# Nanobody design against a stress-response A/B barrel protein

The target is a stress-response A/B barrel domain-containing protein from an Actinomycetes bacterium.

Target sequence: MLSVRWKAGAAATERGARLMAATEARFGRYRDLPGVAIAALRLRRSWPTLDGAVALSLAAQPLKRTTRSISVWQSEEHLLAFLHSPAHLAIVRRYRGRLSIRSVIWSSGSFNPACARDEAERHLSD

Starting nanobody, numbered sequentially rather than by an antibody scheme: QVQLVESGGGSVQAGGSLRLSCAASGQTRFIQEAGWFRQAPGKEREGVAALFILEDEAYYADSVKGRFTVSLDNAKNTVYLQMNSLKPEDTALYYCAASHNWFFEDLNDGSFAYWGQGTQVTVSA

In silico complex, binder last:
């Protein structure tokens, strides 16, 4: 698995429970992977300015035609606002029919970067 | 966890109209897809209509295009199926379905994680 370091968001130093979201995208064609990866890296670059964002992890398994993201939020409302944002909707419209998405969402008492990837793996597995 | 409850089924004459409702409760905030399926006696369950919630786009089986409309009322967490110009062939048990995932455009029942118990629609000649 190819992964990048955790990216801290605007809300990284805020206290409280966290909303965790893990997403796995599977591609029908290898040709779609670079475009999604570029879009994800642009999101990662802008992560510090995104309202309510705590942390972001991106990973890929090119041989399996998959990518994974873990996003950490202050609240459900912040995640919902992101999902409805024009930037996110543009990605959805572009890639609907080219990939499938599986998402899991859970709450945690705090965000621990050392454990969060394993926690997400368990939720995605079952 | 999402619970789905259908209502609005009944008996009508051919050419009539019915509106089915599907009330959702539980973890409804992140539902990405909702849809309607139907099963006539002795037949396999088939997809009728689906709504892709973020895009606000609907897809329909060819047999119902132009007659059926799927819609969402976010305030009530309710998905509707407006059925016009009903035919005897539309007689079936109608199921509501929903998922937190999103998939390809197909009306594939394997894509939906949550199901209602169904509401009967009967159309007489």
């Amino acid at each position: 698995m190819l992964s990048v370091r955790w990216k801290a968001g605007a809300a990284a130093t805020e206290r409280g429970a966290r909303l965790m979201a893990a997403t796995e995208a599977r591609f029908g064609r290898y040709r779609d992977l670079p475009g999604v990866a570029i879009a994800a890296l642009r999101l990662r670059r802008s992560w510090p300015t995104l309202d309510g964002a705590v942390a972001l992890s991106l990973a890929a398994q090119p041989l399996k035609r998959t990518t994974r993201s873990i996003s950490v939020w202050q609240s459900e409302e912040h995640l919902l606002a992101f999902l409805h944002s024009p930037a996110h909707l543009a990605i959805v419209r572009r890639y609907r029919g080219r990939l499938s998405i599986r998402s899991v969402i859970w709450s945690s008492g705090s965000f621990n970067p050392a454990c969060a990837r394993d926690e997400a793996e368990r939720h995605l597995s079952d | 966890q999402v619970q789905l409850v259908e209502s609005g089924g009944g008996s009508v004459q051919a050419g009539g109209s019915l509106r089915l409702s599907c009330a959702a409760s539980g973890q409804t905030r992140f539902i990405q897809e909702a849809g309607w399926f139907r099963q006539a006696p002795g037949k396999e369950r088939e997809g009728v209509a689906a709504l892709f919630i973020l895009e606000d786009e609907a897809y329909y089986a060819d047999s119902v295009k132009g007659r059926f409309t799927v819609s969402l009322d976010n305030a009530k967490n309710t998905v509707y199926l407006q059925m016009n110009s009903l035919k005897p062939e539309d007689t079936a048990l109608y199921y509501c379905a929903a998922s937190h995932n999103w998939f390809f455009e197909d009306l594939n029942d394997g894509s939906f994680a949550y199901w209602g118990q169904g509401t009967q629609v009967t159309v007489s000649a």

All structures and binding effects here are computed, not measured, and could be mistaken.

## Across the binder's loops

Q: Does R29→A + F52→Y make this nanobody a weaker predicted binder?

A: Yes, weaker, with no reliable pose. In the starting design, binder R29 in CDR1 forms salt bridges with target E76 and E77, while F52 in CDR2 rests against target R96. Alanine cannot pair with those acids, though either replacement could be responsible.

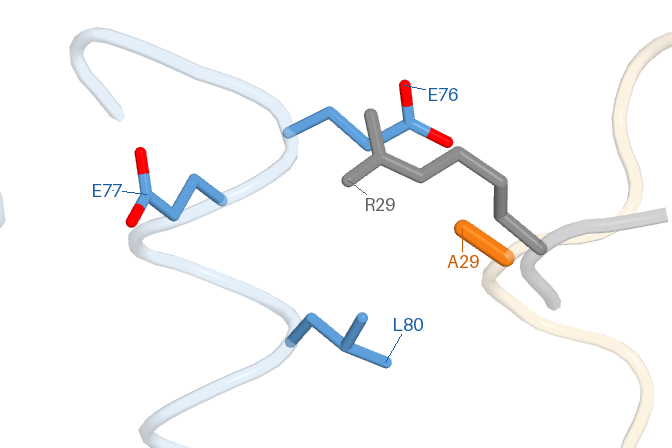
R29→A near target E76, E77 and L80, with the old side chain gray, the new one orange and target residues blue. These views use one predicted model apiece and draw its polar contacts as dashes; the discussion ignores those that don't recur across predictions.

Q: Is predicted binding lower or higher after F104→V + D109→E in CDR3?

A: Lower, and the variant cannot be placed confidently. Binder F104 lies along target R98, L99 and S100, a stretch that the smaller valine may cover poorly. D109 has no lasting contact, but its part is not tested separately.

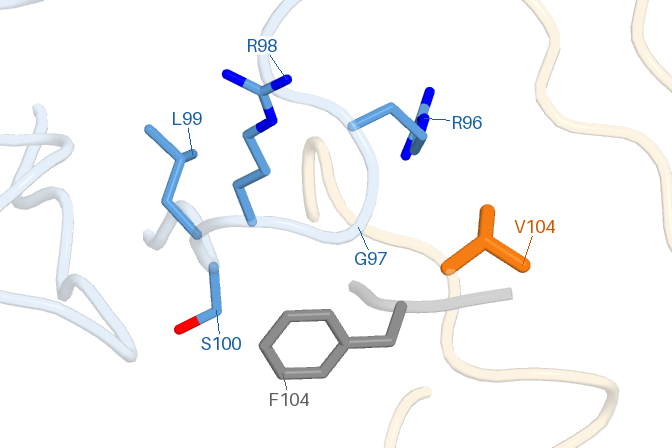
F104→V, laid onto the earlier pose, beside target R98, L99 and S100.

Q: Judge the D56→G variant: does predicted binding drop?

A: Yes, it drops, and the pose becomes uncertain. This CDR2 aspartate has no steady partner on the target, so contacts offer no explanation. Glycine may loosen the loop.

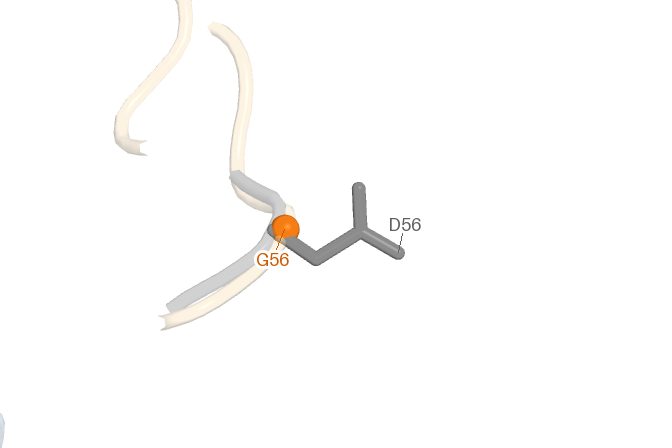
D56→G, with no target residue close enough to draw.

## CDR1 and the target helix around L80

Q: With F30→Y, is the binder expected to become less sticky toward the target?

A: Yes, less sticky, with no dependable pose. Binder F30 in CDR1 nestles against target E76, L79, L80, L83 and I105. That patch is mostly hydrophobic and probably accommodates an added hydroxyl poorly.

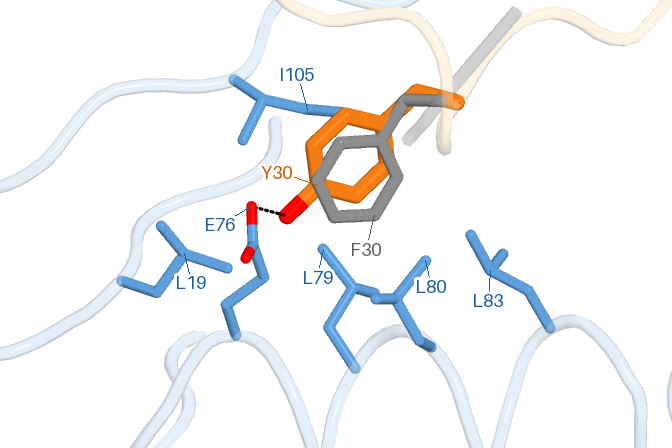
F30→Y among target L79, L80, L83 and I105.

Q: If F30→L + L54→D + F103→W went into the binder, would the modelled complex be more or less stable?

A: Less stable, and its arrangement is unclear. Leucine offers less surface than F30, aspartate puts a charge where CDR2's L54 meets target L83 and H84, and tryptophan enlarges CDR3's F103 beside target S100. Any of these could contribute.

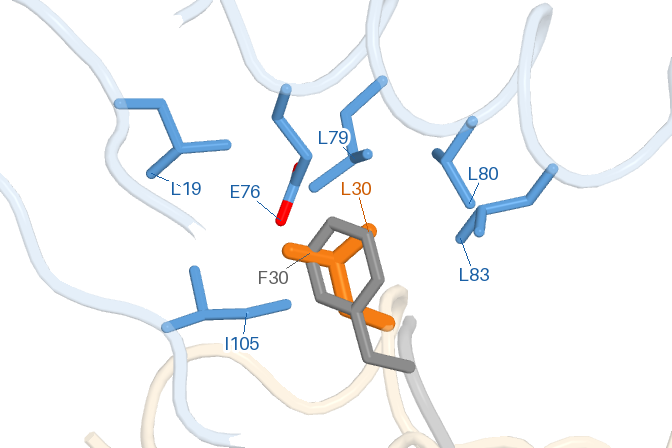
F30→L among target L79, L80, L83 and I105.

Q: Does R29→H + N101→Q weaken predicted binding?

A: Yes, and no convincing pose emerges. Histidine, short and mostly neutral, is a poor stand-in for arginine beside target E76 and E77. In CDR3, binder N101 touches target R102 and hydrogen-bonds to the backbone of target S103, a geometry the longer glutamine might upset.

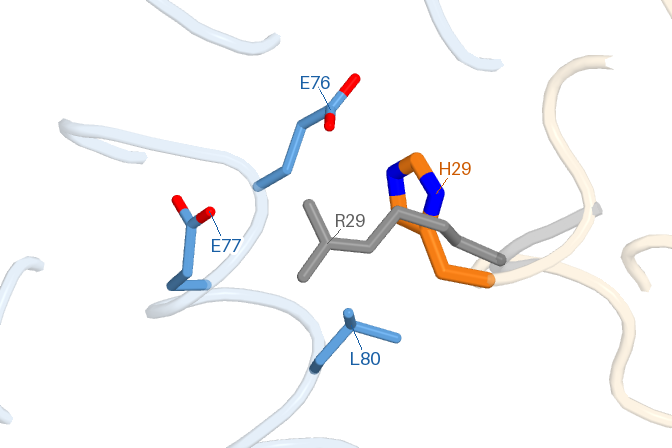
R29→H near target E76, E77 and L80.

Q: Is computed binding lower or higher after E55→D + N101→D + F103→S?

A: Lower, with the placement unresolved. Binder E55 in CDR2 touches target V92 and forms a salt bridge with target R96, and aspartate shortens its reach. Position 101 gains a charge, and 103 loses the ring beside target S100. Their effects cannot be separated.

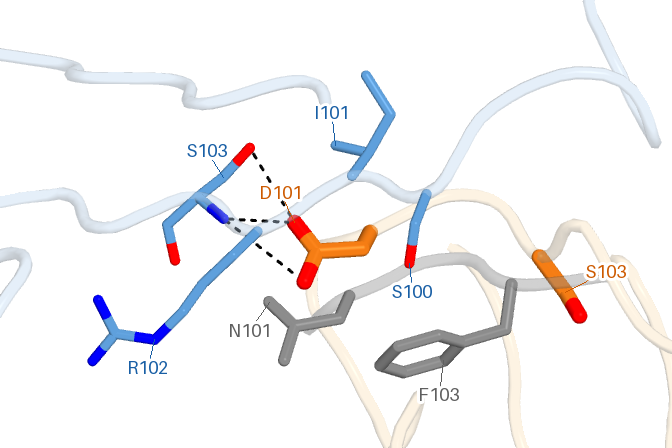
N101→D + F103→S along target S100, I101, R102 and S103.

Q: Judge the F30→G variant: does modelled binding drop?

A: Yes, it drops, leaving no trustworthy pose. Glycine offers no side chain to the target's leucine-rich patch. Together with the tyrosine result, this suggests the site needs both bulk and a nonpolar surface.

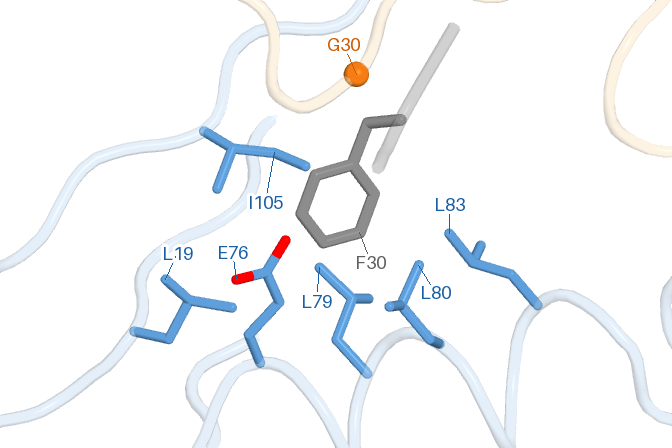
F30→G facing target L79, L80, L83 and I105.

Q: With R29→H alone, is the binder predicted to become less sticky?

A: Yes, less sticky, again without a settled pose. Histidine is thus unfavorable even with N101 intact, which supports the inference that target E76 and E77 need a long, positive partner. The starting design remains the current lead.

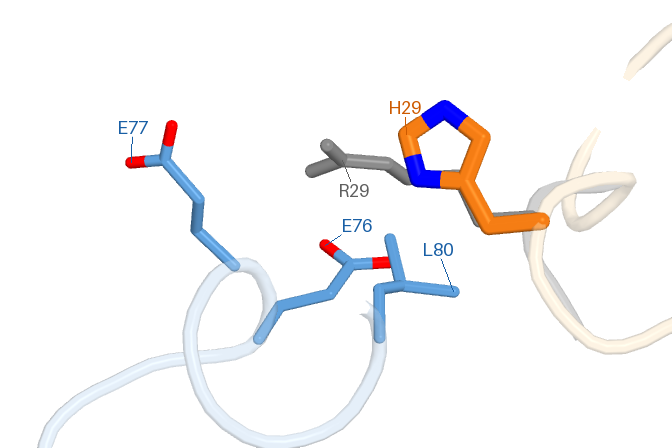
R29→H beside target E76 and E77.

## CDR2 and the target helix around V92

Q: If E55→L + E105→A went in, would the predicted complex be more or less stable?

A: More stable, and this variant becomes the current lead. Binder L55 gives up the salt bridge to target R96 but lies against target V92 and R93, and binder F52 now reaches V92 too. Nonpolar packing may suit this helix better than an exposed ion pair. Position 105 in CDR3 has no steady contact before or after, yet removing its charge could also matter.

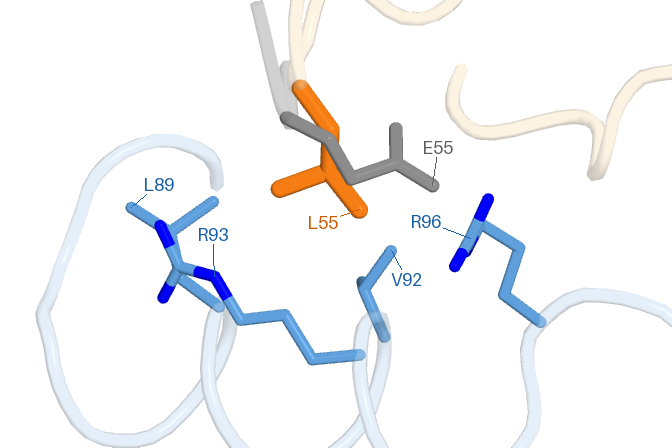
E55→L near target L89, V92, R93 and R96.

Q: Does F52→Y + F103→L + F104→L make the current lead a weaker predicted binder?

A: Yes, weaker. Binder Y52 keeps target V92 but loses R96. L103 touches target I101, where F103 in the current lead has no steady partner, and position 104 trades target L99 for G97. A new contact does not guarantee a better interface.

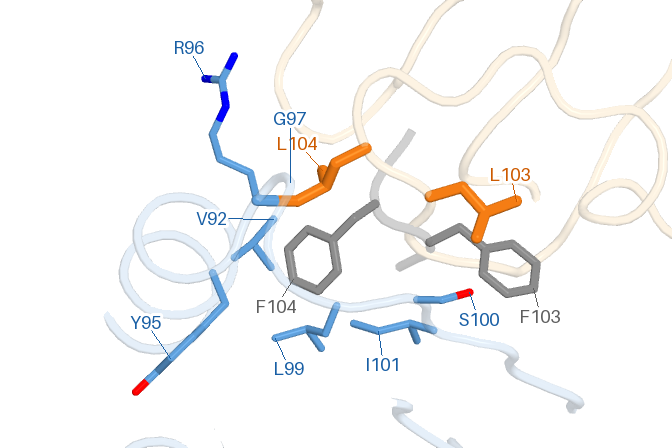
F103→L + F104→L near target G97, L99 and I101.

Q: Is predicted binding lower or higher after L55→T + D106→L?

A: Lower. Binder T55 meets target L89 instead of V92 and R93. In CDR3, L106 reaches target G97, whereas aspartate had no regular contact. Binder N101 gains a hydrogen bond to target I101's backbone and W102 picks up target S103 and I105, but F104 leaves target L99. Losing leucine's broader nonpolar surface at 55 may outweigh the gains.

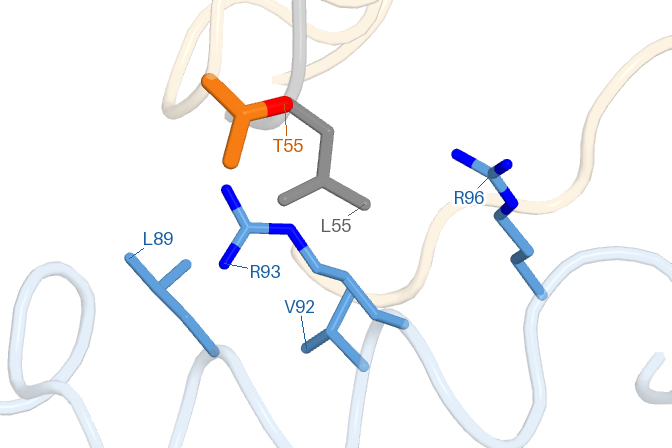
L55→T near target L89, V92, R93 and R96.

Q: Judge the E33→A + F52→N variant: does computed binding drop?

A: No, it climbs, and both replacements are kept. Binder E33 in CDR1, originally paired with target R96, has no steady contact in the current lead, and neither does alanine. N52 gives up target V92 and R96. Meanwhile, binder F103 settles against target I91 and V92, and Q27 hydrogen-bonds to target I105's backbone, although R29 leaves target L80 and F104 leaves target L99. Removing the ring at 52 may make room for F103.

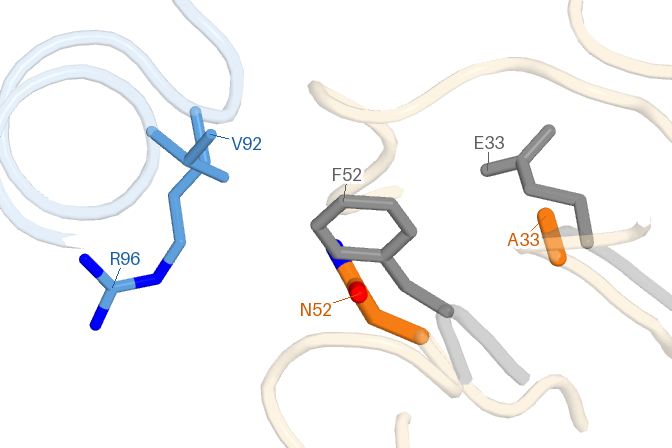
E33→A + F52→N near target V92 and R96.

## CDR3 and the target strand around I101

Q: With H100→F, is the binder expected to become less sticky?

A: No, stickier, so this is now the current lead. Binder H100 hydrogen-bonds to the backbone of target S103. Phenylalanine lies against that residue instead, and binder R29 regains target L80. Covering this strand with a nonpolar ring seems worth more than the hydrogen bond.

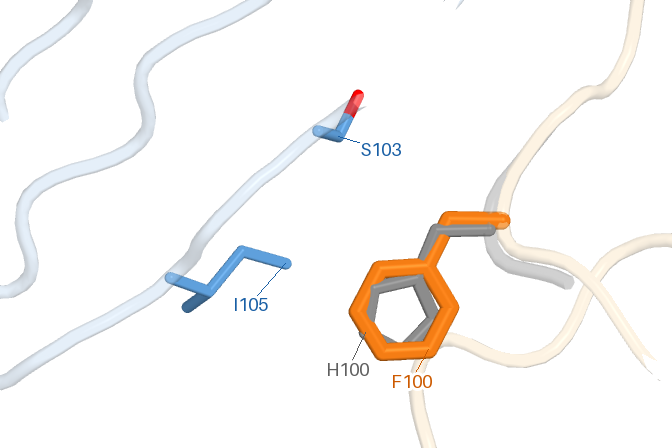
H100→F beside target S103 and I105.

Q: If S99→T went in, would the modelled complex be more or less stable?

A: Much less stable. Neither side chain at this CDR3 position holds a contact with the target, so the contacts leave the loss unexplained. Threonine's branching might disturb the loop in its present form.

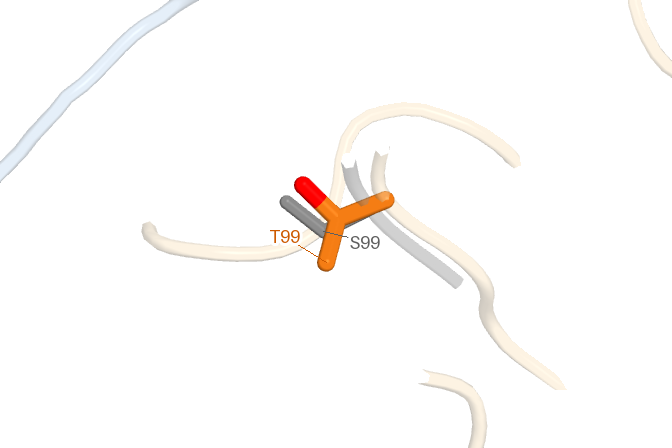
S99→T, with no target residue near enough to show.

Q: Does F103→Y make this a weaker predicted binder?

A: No, binding is essentially unchanged, and the current lead stays. Both rings touch target V92, Y95, L99 and I101, and the backbone hydrogen bond to target G97 persists. Tyrosine trades target I91 for R96, while binder R29 slips off target L80. This site apparently tolerates a hydroxyl, unlike the one around binder F30.

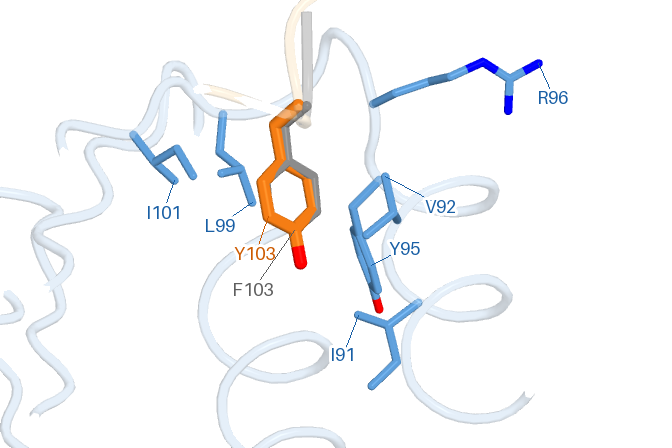
F103→Y among target I91, V92, Y95, R96, L99 and I101.

Q: Is predicted binding lower or higher after F30→D + L55→V + N101→L?

A: Far lower, with no credible pose. Aspartate brings a negative charge to the site bounded by target E76, L79, L80 and I105, making it a plausible culprit. However, valine also shortens binder 55 against target V92, R93 and R96, and leucine removes a polar group beside target I101.

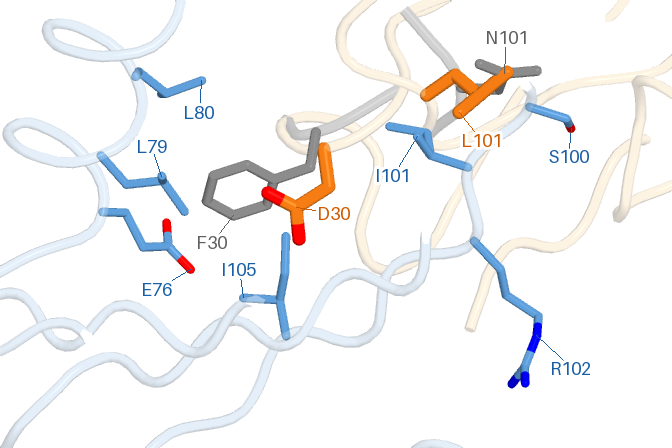
F30→D + N101→L, laid onto the earlier pose, near target E76, L79, L80, I101 and I105.

Q: Judge the S99→T + N101→D + W102→P variant: does predicted binding drop?

A: No, it climbs, and all three are kept. Binder D101 retains target I101, hydrogen-bonds to its backbone and adds target S100. P102 keeps target V92 and I101 but gives up tryptophan's contacts with L83 and H88. T99 still has no steady contact. Proline may fix a loop shape that suits its neighbors, since S99→T alone and N101→D in an earlier combination both fare worse. No replacement can be credited individually.

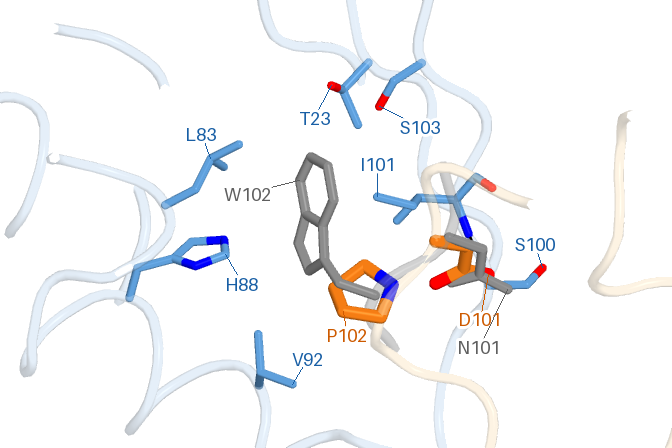
N101→D + W102→P near target L83, H88, V92, S100 and I101.

## The interface as a whole

The best design has a confidently modelled interface and is predicted to bind far better than the start. It carries E33→A + F52→N + E55→L + S99→T + H100→F + N101→D + W102→P + E105→A.

Final sequence: QVQLVESGGGSVQAGGSLRLSCAASGQTRFIQAAGWFRQAPGKEREGVAALNILLDEAYYADSVKGRFTVSLDNAKNTVYLQMNSLKPEDTALYYCAATFDPFFADLNDGSFAYWGQGTQVTVSA

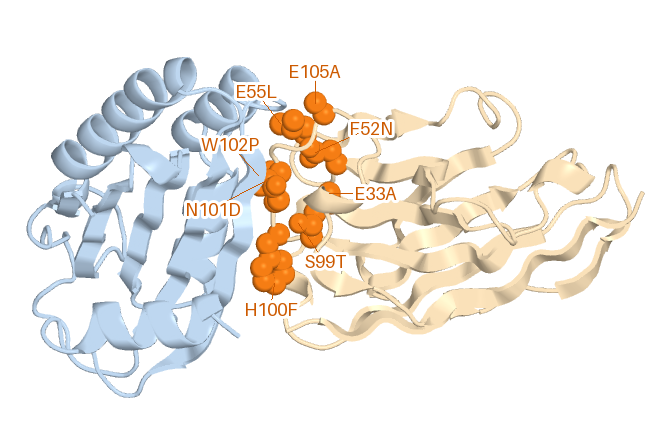
The final complex, with the target pale blue, the binder pale orange and side chains that differ from the start as orange spheres.

In CDR1, the predictions favor arginine at binder 29 for target E76 and E77, and phenylalanine at 30 for target L79, L80 and I105. In CDR2, they favor leucines at 54 and 55 around target V92, with E57 now supplying the salt bridge to target R96, although these choices are not tested singly.

In CDR3, they favor phenylalanine at 100 over target S103 and I105, and either phenylalanine or tyrosine at 103 among target V92, Y95, L99 and I101. Between these, D101 and P102 lie against target I101 and are best kept together with T99. Hydrogen bonds from binder Q27, D101 and F103 to the target's backbone accompany this packing.

The predictions argue against losing the positive charge at binder 29, making 30 smaller or more polar, placing glycine at 56, or introducing threonine at 99 on its own.